# Fitting a minibinder to a bacterial STAS/SEC14 domain

The surface this binder covers is mostly oily. Helices and loops of the target, a bacterial STAS/SEC14 domain-containing protein, present aromatic and branched side chains, with lysines and glutamates among them. The binder, 81 residues long, meets this surface with three helices and a loop.

Target: MLELIDIGNEKAVAYRLGGKITEDEMTLILSALKEKIENYGEVFIYQEIESFGGVEFDAIVDEIKFFFDVGISNITRIAVVTQKKWLHKIVDLESKLLKLKKIDMKSFSIDNKNKAIEFLKNK

Starting binder: MLAMIIFWVVGLVIDEPDDSPVTLEPTMEIAAVVEEVLNQYGKDSLEGMLKALPVLEEKGKEMRVEYKKRKAEYEKEKEKQ

In silico complex, binder last:
């Protein structure tokens, strides 16, 4: 399940995910990211994860190709909003690695959506 | 991104991940395996990253066997409570 949402940030692509992430859903996300990069030179991601049911193989292939096509450094701020502790732990792990590439990634609980939006706004 | 590859492998290994120890421990093990494999195949290469995916899929099958064993043991302990 994919629902695009508006968080009031013109450089952001914001969405809510649940269940299995399909190739079609990934394509919609990646297309939105590319448009923002073309228009602004960078993009921010706001991602709410309600539940997780897997990721299609072709979606992962598409993601890898995208990042080599547009350059990983053009995604500069990432907020992950979820109540799932295991997701927070994975985000904590990756945020340390992404910081080396000048990408700020942070996770927030559902109760802190406004802090997630603010994190993307002033950086 | 690395996180999405980790999520993909979690989906291969763990049915319906939750916050219980039976999910959290394998999730951290999966993250470590993904990082090791991607470092081996070269994170800066499209060809290398794509070649790593079948390797990760095979390792995911192996880890799923161990996960199912741990889950069965966890379910037995939970039923005793």

All structures and changes in binding described here come from computation, and none has been checked by experiment. Each trial mutates the binder and is compared with the current lead, the best design up to that point.

## 1. What does methionine do at position 24?

The mutation p.Leu24Met changes a second-helix leucine that rests against target Lys85, Trp86 and Lys89.

Result: Predicted affinity is about the same, and the starting design remains the current lead. Methionine reaches the same neighbours, so one flexible, oily side chain apparently stands in for the other.

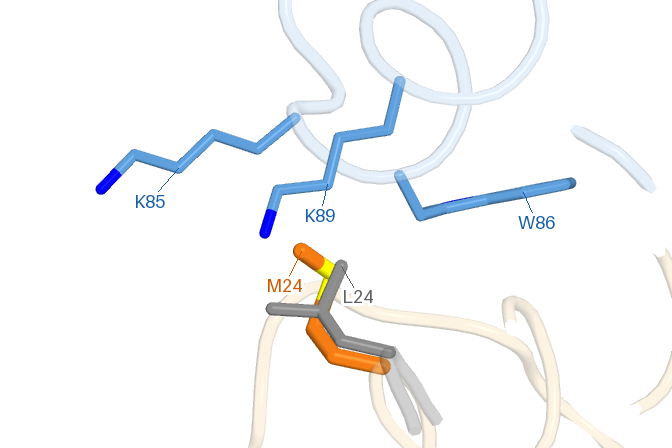
Binder p.Leu24Met beside target Lys85, Trp86 and Lys89, with the old side chain gray, the new one orange and target residues blue. Each close-up shows one of several predicted models, with close polar atoms joined by dashes; the text follows the consensus of the predictions, so the two can differ.

## 2. How does an aromatic ring fare in the loop?

Binder Pro17 lies against target Phe52 and Trp86, and p.Pro17Phe puts a phenylalanine there.

Result: The variant performs much like the current lead in silico and is not kept. The ring retains both partners and adds target Gly53. Other contacts shift, with binder Val10 leaving target Phe52, so gains and losses may cancel.

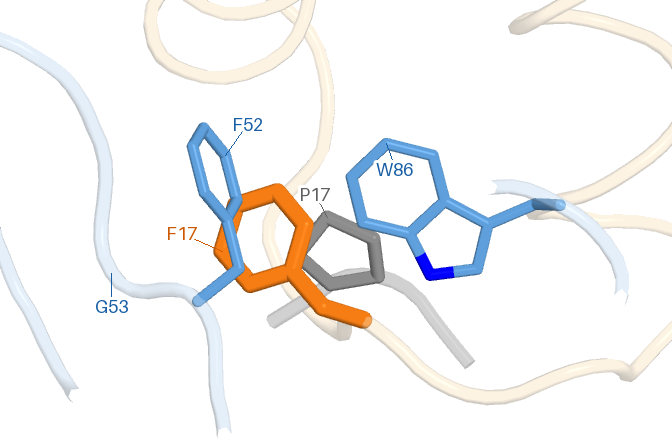
Binder p.Pro17Phe with target Phe52, Gly53 and Trp86.

## 3. What happens with a positive charge at position 2?

The mutation p.Leu2Arg replaces a leucine that touches target Glu94 and hydrogen-bonds to it through the backbone.

Result: Predicted binding holds level, so leucine stays. Arginine contacts target Glu94 and Leu97 but forms no salt bridge, and the backbone hydrogen bonds from binder positions 2 and 3 disappear. An opposite charge nearby does not guarantee a pairing.

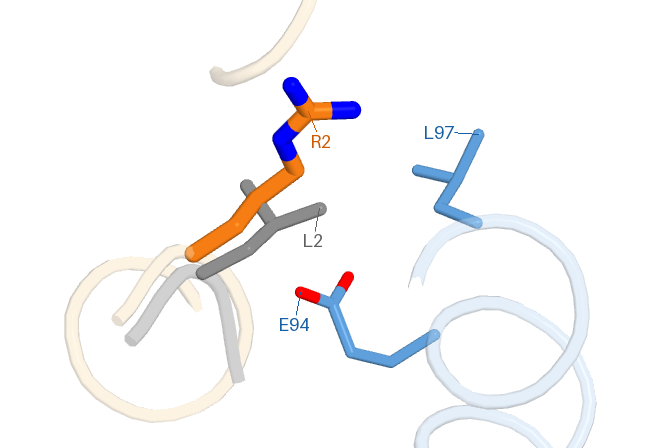
Binder p.Leu2Arg with target Glu94 and Leu97.

## 4. What comes of greasier residues at positions 18 and 46?

Here p.Asp18Leu accompanies p.Leu46Phe. Binder Asp18 only grazes target Trp86, while Leu46, in the third helix, sits against target Ile64, Lys65 and Phe68.

Result: Predicted affinity falls sharply, and both mutations are dropped. The complex cannot be modelled reliably, leaving no contacts to interpret. The ring might crowd the target, or the loop might need its aspartate, but this trial cannot separate the two.

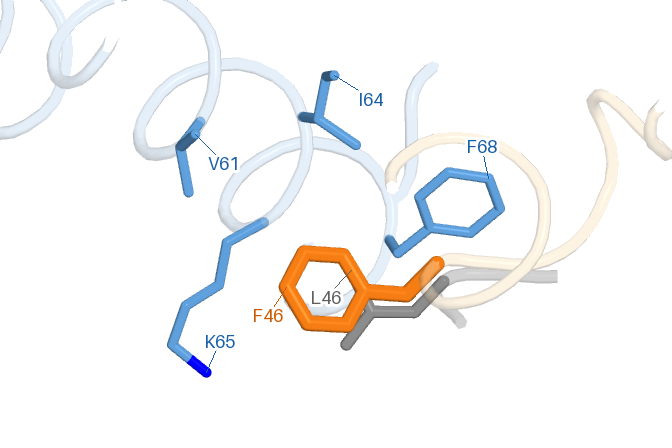
Binder p.Leu46Phe with target Val61, Ile64, Lys65 and Phe68.

## 5. How does a larger side chain fare at position 53?

Binder Leu53, also in the third helix, nestles against target Phe57, Ile60 and Ile64. The mutation is p.Leu53Trp.

Result: This is a far poorer predicted binder and is discarded. No trustworthy binding arrangement emerges. Tryptophan is plausibly too bulky for a space that leucine already fills.

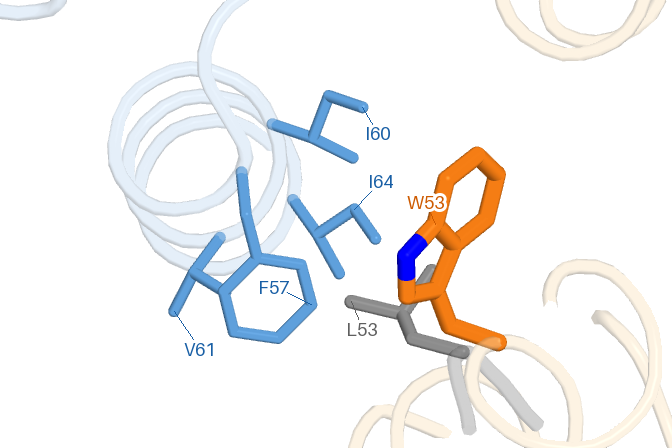
Binder p.Leu53Trp with target Phe57, Ile60, Val61 and Ile64.

## 6. What about no side chain at position 53?

With p.Leu53Gly, the binder trades that same leucine, the partner of target Phe57, Ile60 and Ile64, for the smallest residue.

Result: Predicted affinity decreases, and Leu53 stays. Glycine hardly reaches target Phe57, and binder Ile5 and Leu50 lose touch with target Ile64. Glycine also tends to destabilize helices. Together with tryptophan, this suggests a site suited to a medium-sized hydrophobic residue.

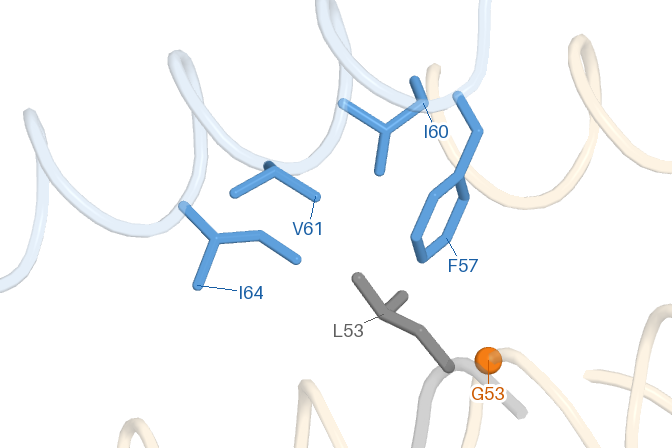
Binder p.Leu53Gly with target Phe57, Ile60, Val61 and Ile64.

## 7. What follows from changing the N-terminus and loop together?

This trial combines p.Met1Ile and p.Pro17Trp. Binder Met1 touches target Phe67, and Pro17 touches target Phe52 and Trp86.

Result: The pair underperforms in silico and is set aside. Ile1 adds target Ile64 and a backbone hydrogen bond to Glu94, while Trp17 adds target Gly53. Binder Ile5 loses target Ile64. The contacts do not clearly explain the decline, and neither mutation can be singled out.

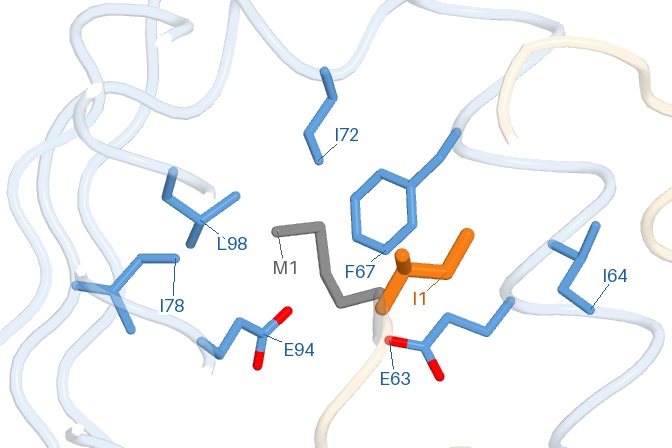
Binder p.Met1Ile with nearby target residues, including Glu63, Ile64, Phe67 and Glu94.

## 8. Ring or flexible chain at position 7?

The mutation p.Phe7Met alters a first-helix residue surrounded by target Phe52, Trp86, Leu87 and Ile90.

Result: Predicted affinity rises, and this design becomes the current lead. Met7 keeps target Phe52 and Leu87, gives up Trp86 and Ile90, and reaches Ile49 on a strand. A slender, flexible chain may settle into this pocket more easily than a rigid ring.

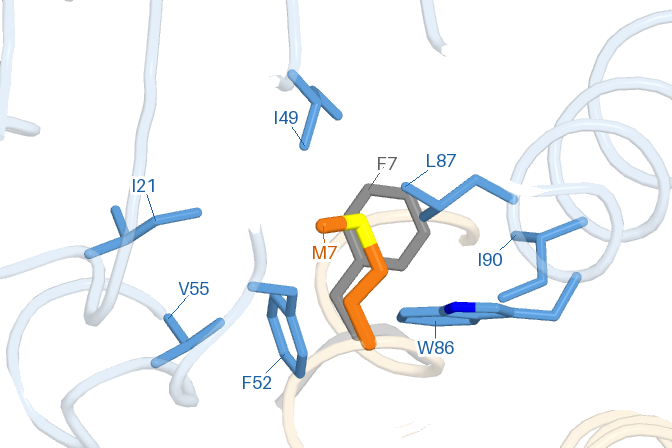
Binder p.Phe7Met with target pocket residues, including Ile49, Phe52, Trp86, Leu87 and Ile90.

## 9. What does lysine do at position 46?

Binder Leu46 contacts target Ile64, Lys65 and Phe68, and p.Leu46Lys introduces a charge there.

Result: Predicted affinity barely moves, so the current lead stands. Lysine forms a salt bridge with target Asp69 but loses Ile64. The new electrostatic contact may simply offset the lost hydrophobic one.

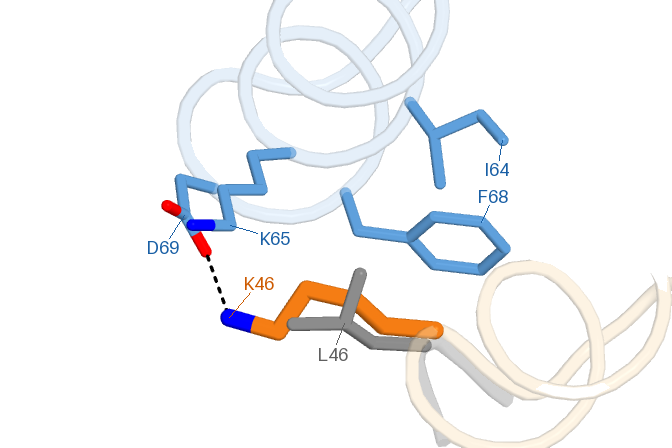
Binder p.Leu46Lys with target Ile64, Lys65, Phe68 and Asp69.

## 10. How do hydroxyl groups fare at positions 2 and 31?

The mutations are p.Leu2Tyr and p.Ala31Ser. Binder Leu2 touches and hydrogen-bonds to target Glu94, while Ala31 just brushes target Leu93.

Result: The pair is an equally good predicted binder, roughly speaking, and is not adopted. Tyr2 preserves the backbone bond and adds target Leu97, while Ser31 only skims target Ile90 and Leu93. Both positions seem tolerant.

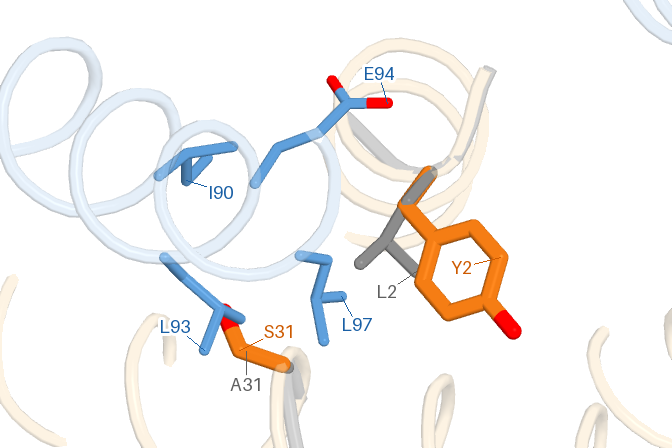
Binder p.Leu2Tyr and p.Ala31Ser with target Ile90, Leu93, Glu94 and Leu97.

## 11. What does methionine at position 24 do alongside Met7?

The mutation p.Leu24Met returns, now in the binder carrying Met7. Leu24 still leans on target Lys85, Trp86 and Lys89.

Result: Again there is no appreciable change in predicted binding, and leucine is retained. Methionine keeps the same partners, as it did before.

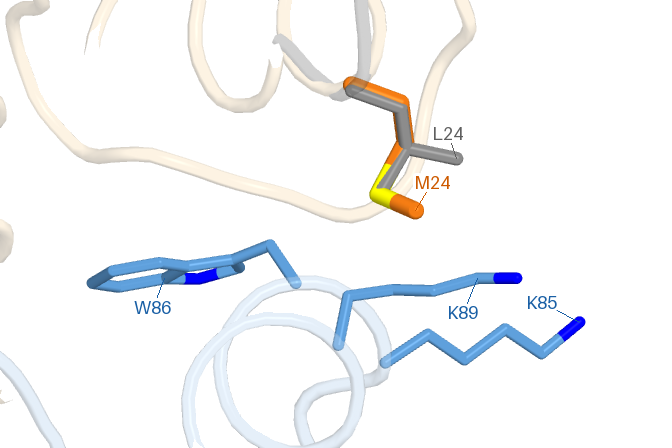
Binder p.Leu24Met with target Lys85, Trp86 and Lys89.

## 12. What comes of a charge at position 1 and a ring at 45?

This trial pairs p.Met1Lys with p.Ser45Phe. In the current lead, Met1 touches target Ile64 and Phe67, and its backbone hydrogen-bonds to target Glu94. Binder Ser45 scarcely meets target Phe68.

Result: The combination is predicted to impair binding and is rejected. Lys1 loses target Ile64, and Phe45 remains marginal to target Phe68. A charge may suit this oily spot poorly, although either mutation could be responsible.

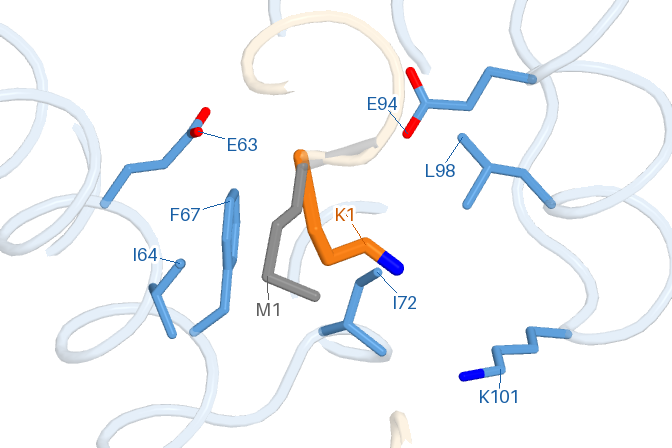
Binder p.Met1Lys with nearby target residues, including Glu63, Ile64, Phe67 and Glu94.

## 13. How does leucine compare at position 1?

On its own, p.Met1Leu replaces the methionine that contacts target Ile64, Phe67 and Glu94.

Result: Predicted affinity falls, so Met1 stays. Leucine keeps those contacts and adds target Glu63, which leaves the drop unexplained. Methionine's unbranched, uncharged chain may fit best, an idea consistent with the isoleucine and lysine trials.

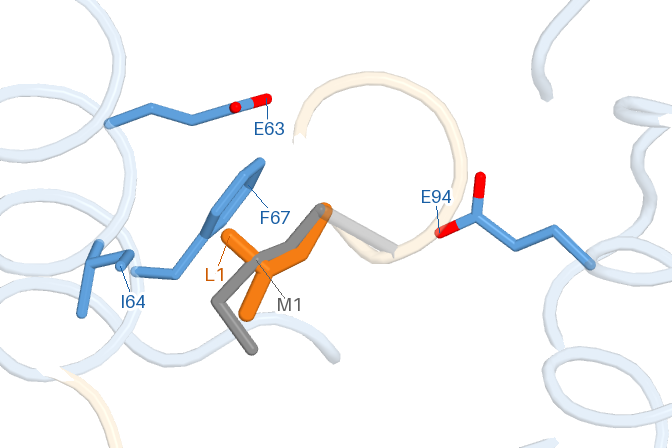
Binder p.Met1Leu with target Glu63, Ile64, Phe67 and Glu94.

## 14. What do isoleucines do in the second helix?

Here p.Leu24Ile comes with p.Thr27Ile. Binder Leu24 lies against target Lys85, Trp86 and Lys89, and Thr27 against target Trp86 and Ile90.

Result: The pair outperforms the current lead in silico and takes its place. Ile24 lets go of target Trp86, while Ile27 keeps threonine's partners. Replacing a hydroxyl with hydrocarbon may suit those hydrophobic neighbours, but neither mutation was tested alone, so the credit belongs to the pair.

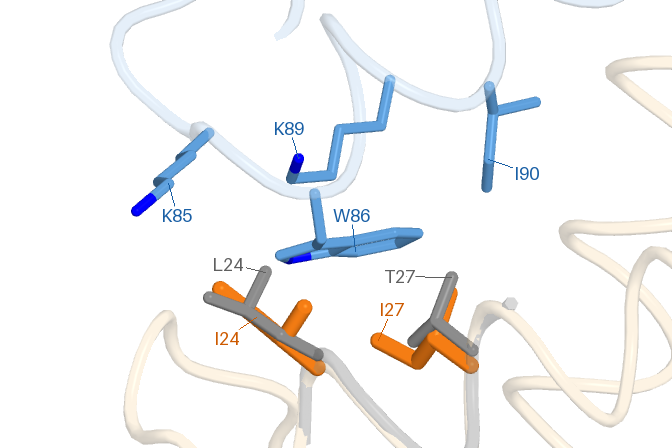
Binder p.Leu24Ile and p.Thr27Ile with target Lys85, Trp86, Lys89 and Ile90.

## 15. What does an extra methyl group do at position 45?

The mutation p.Ser45Thr enlarges a binder loop residue that lightly touches target Phe68.

Result: Predicted affinity is essentially unchanged, and serine remains. Threonine's contact is just as faint, probably because this position lies at the edge of the interface.

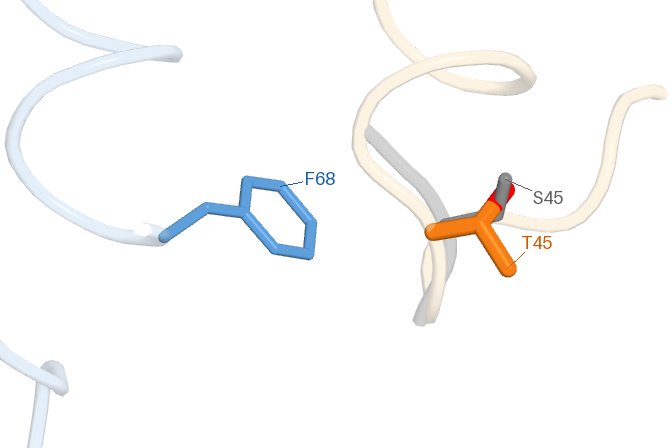
Binder p.Ser45Thr with target Phe68.

## 16. How does phenylalanine at position 7 fare beside the isoleucines?

With Ile24 and Ile27 present, p.Met7Phe restores the binder's original residue. Met7 now contacts target Phe52 and Leu87.

Result: Predicted affinity decreases steeply, and Met7 is kept. Phenylalanine regains target Trp86 and Ile90, so touching more residues is no assurance of a better fit. Binder Ile27 contacts those same residues, and the ring may compete with it for room.

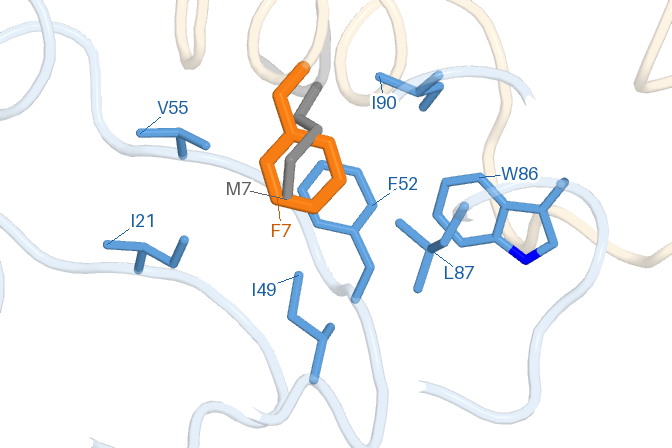
Binder p.Met7Phe with target pocket residues, including Phe52, Trp86, Leu87 and Ile90.

## What this target wants from a binder

The best design overall comes from trial 14 and carries p.Phe7Met, p.Leu24Ile and p.Thr27Ile. It is a far better predicted binder than the starting design, with a confidently modelled interface.

Final binder: MLAMIIMWVVGLVIDEPDDSPVTIEPIMEIAAVVEEVLNQYGKDSLEGMLKALPVLEEKGKEMRVEYKKRKAEYEKEKEKQ

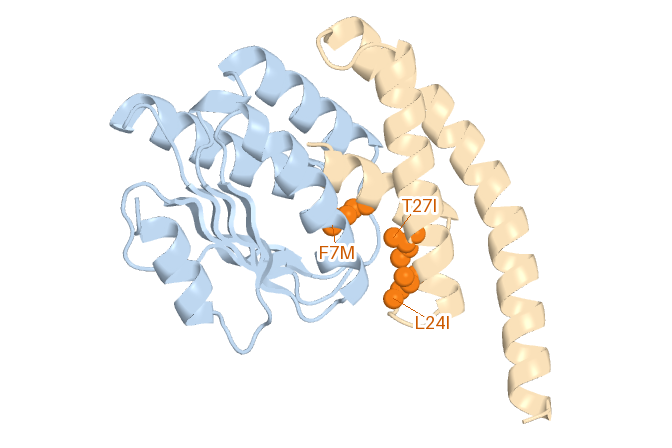
The final complex, with the target pale blue, the binder pale orange and side chains that differ from the start as orange spheres.

The predictions favor hydrophobic side chains of the right shape. The binder's first helix wants flexible Met7 against target Phe52 and Leu87, with Met1 just ahead of it beside target Ile64 and Phe67. The second favors Ile24 and Ile27 together, covering target Lys85, Trp86, Lys89 and Ile90. The third needs medium-sized Leu53 against target Phe57, Ile60 and Ile64.

Other modelled contacts were never tested directly. Binder Met4 and Trp8 lie against target Val55 and Ile60, and binder Asp19 hydrogen-bonds to the backbone of target Lys85 and Trp86.

Binder positions 2, 17, 31, 45 and 46 each accept some substitution, without predicted gain. The predictions argue against phenylalanine at 7, tryptophan or glycine at 53, leucine at 1, and the combination of Leu18 with Phe46. Extra contacts, even a salt bridge, do not by themselves raise predicted affinity on this surface.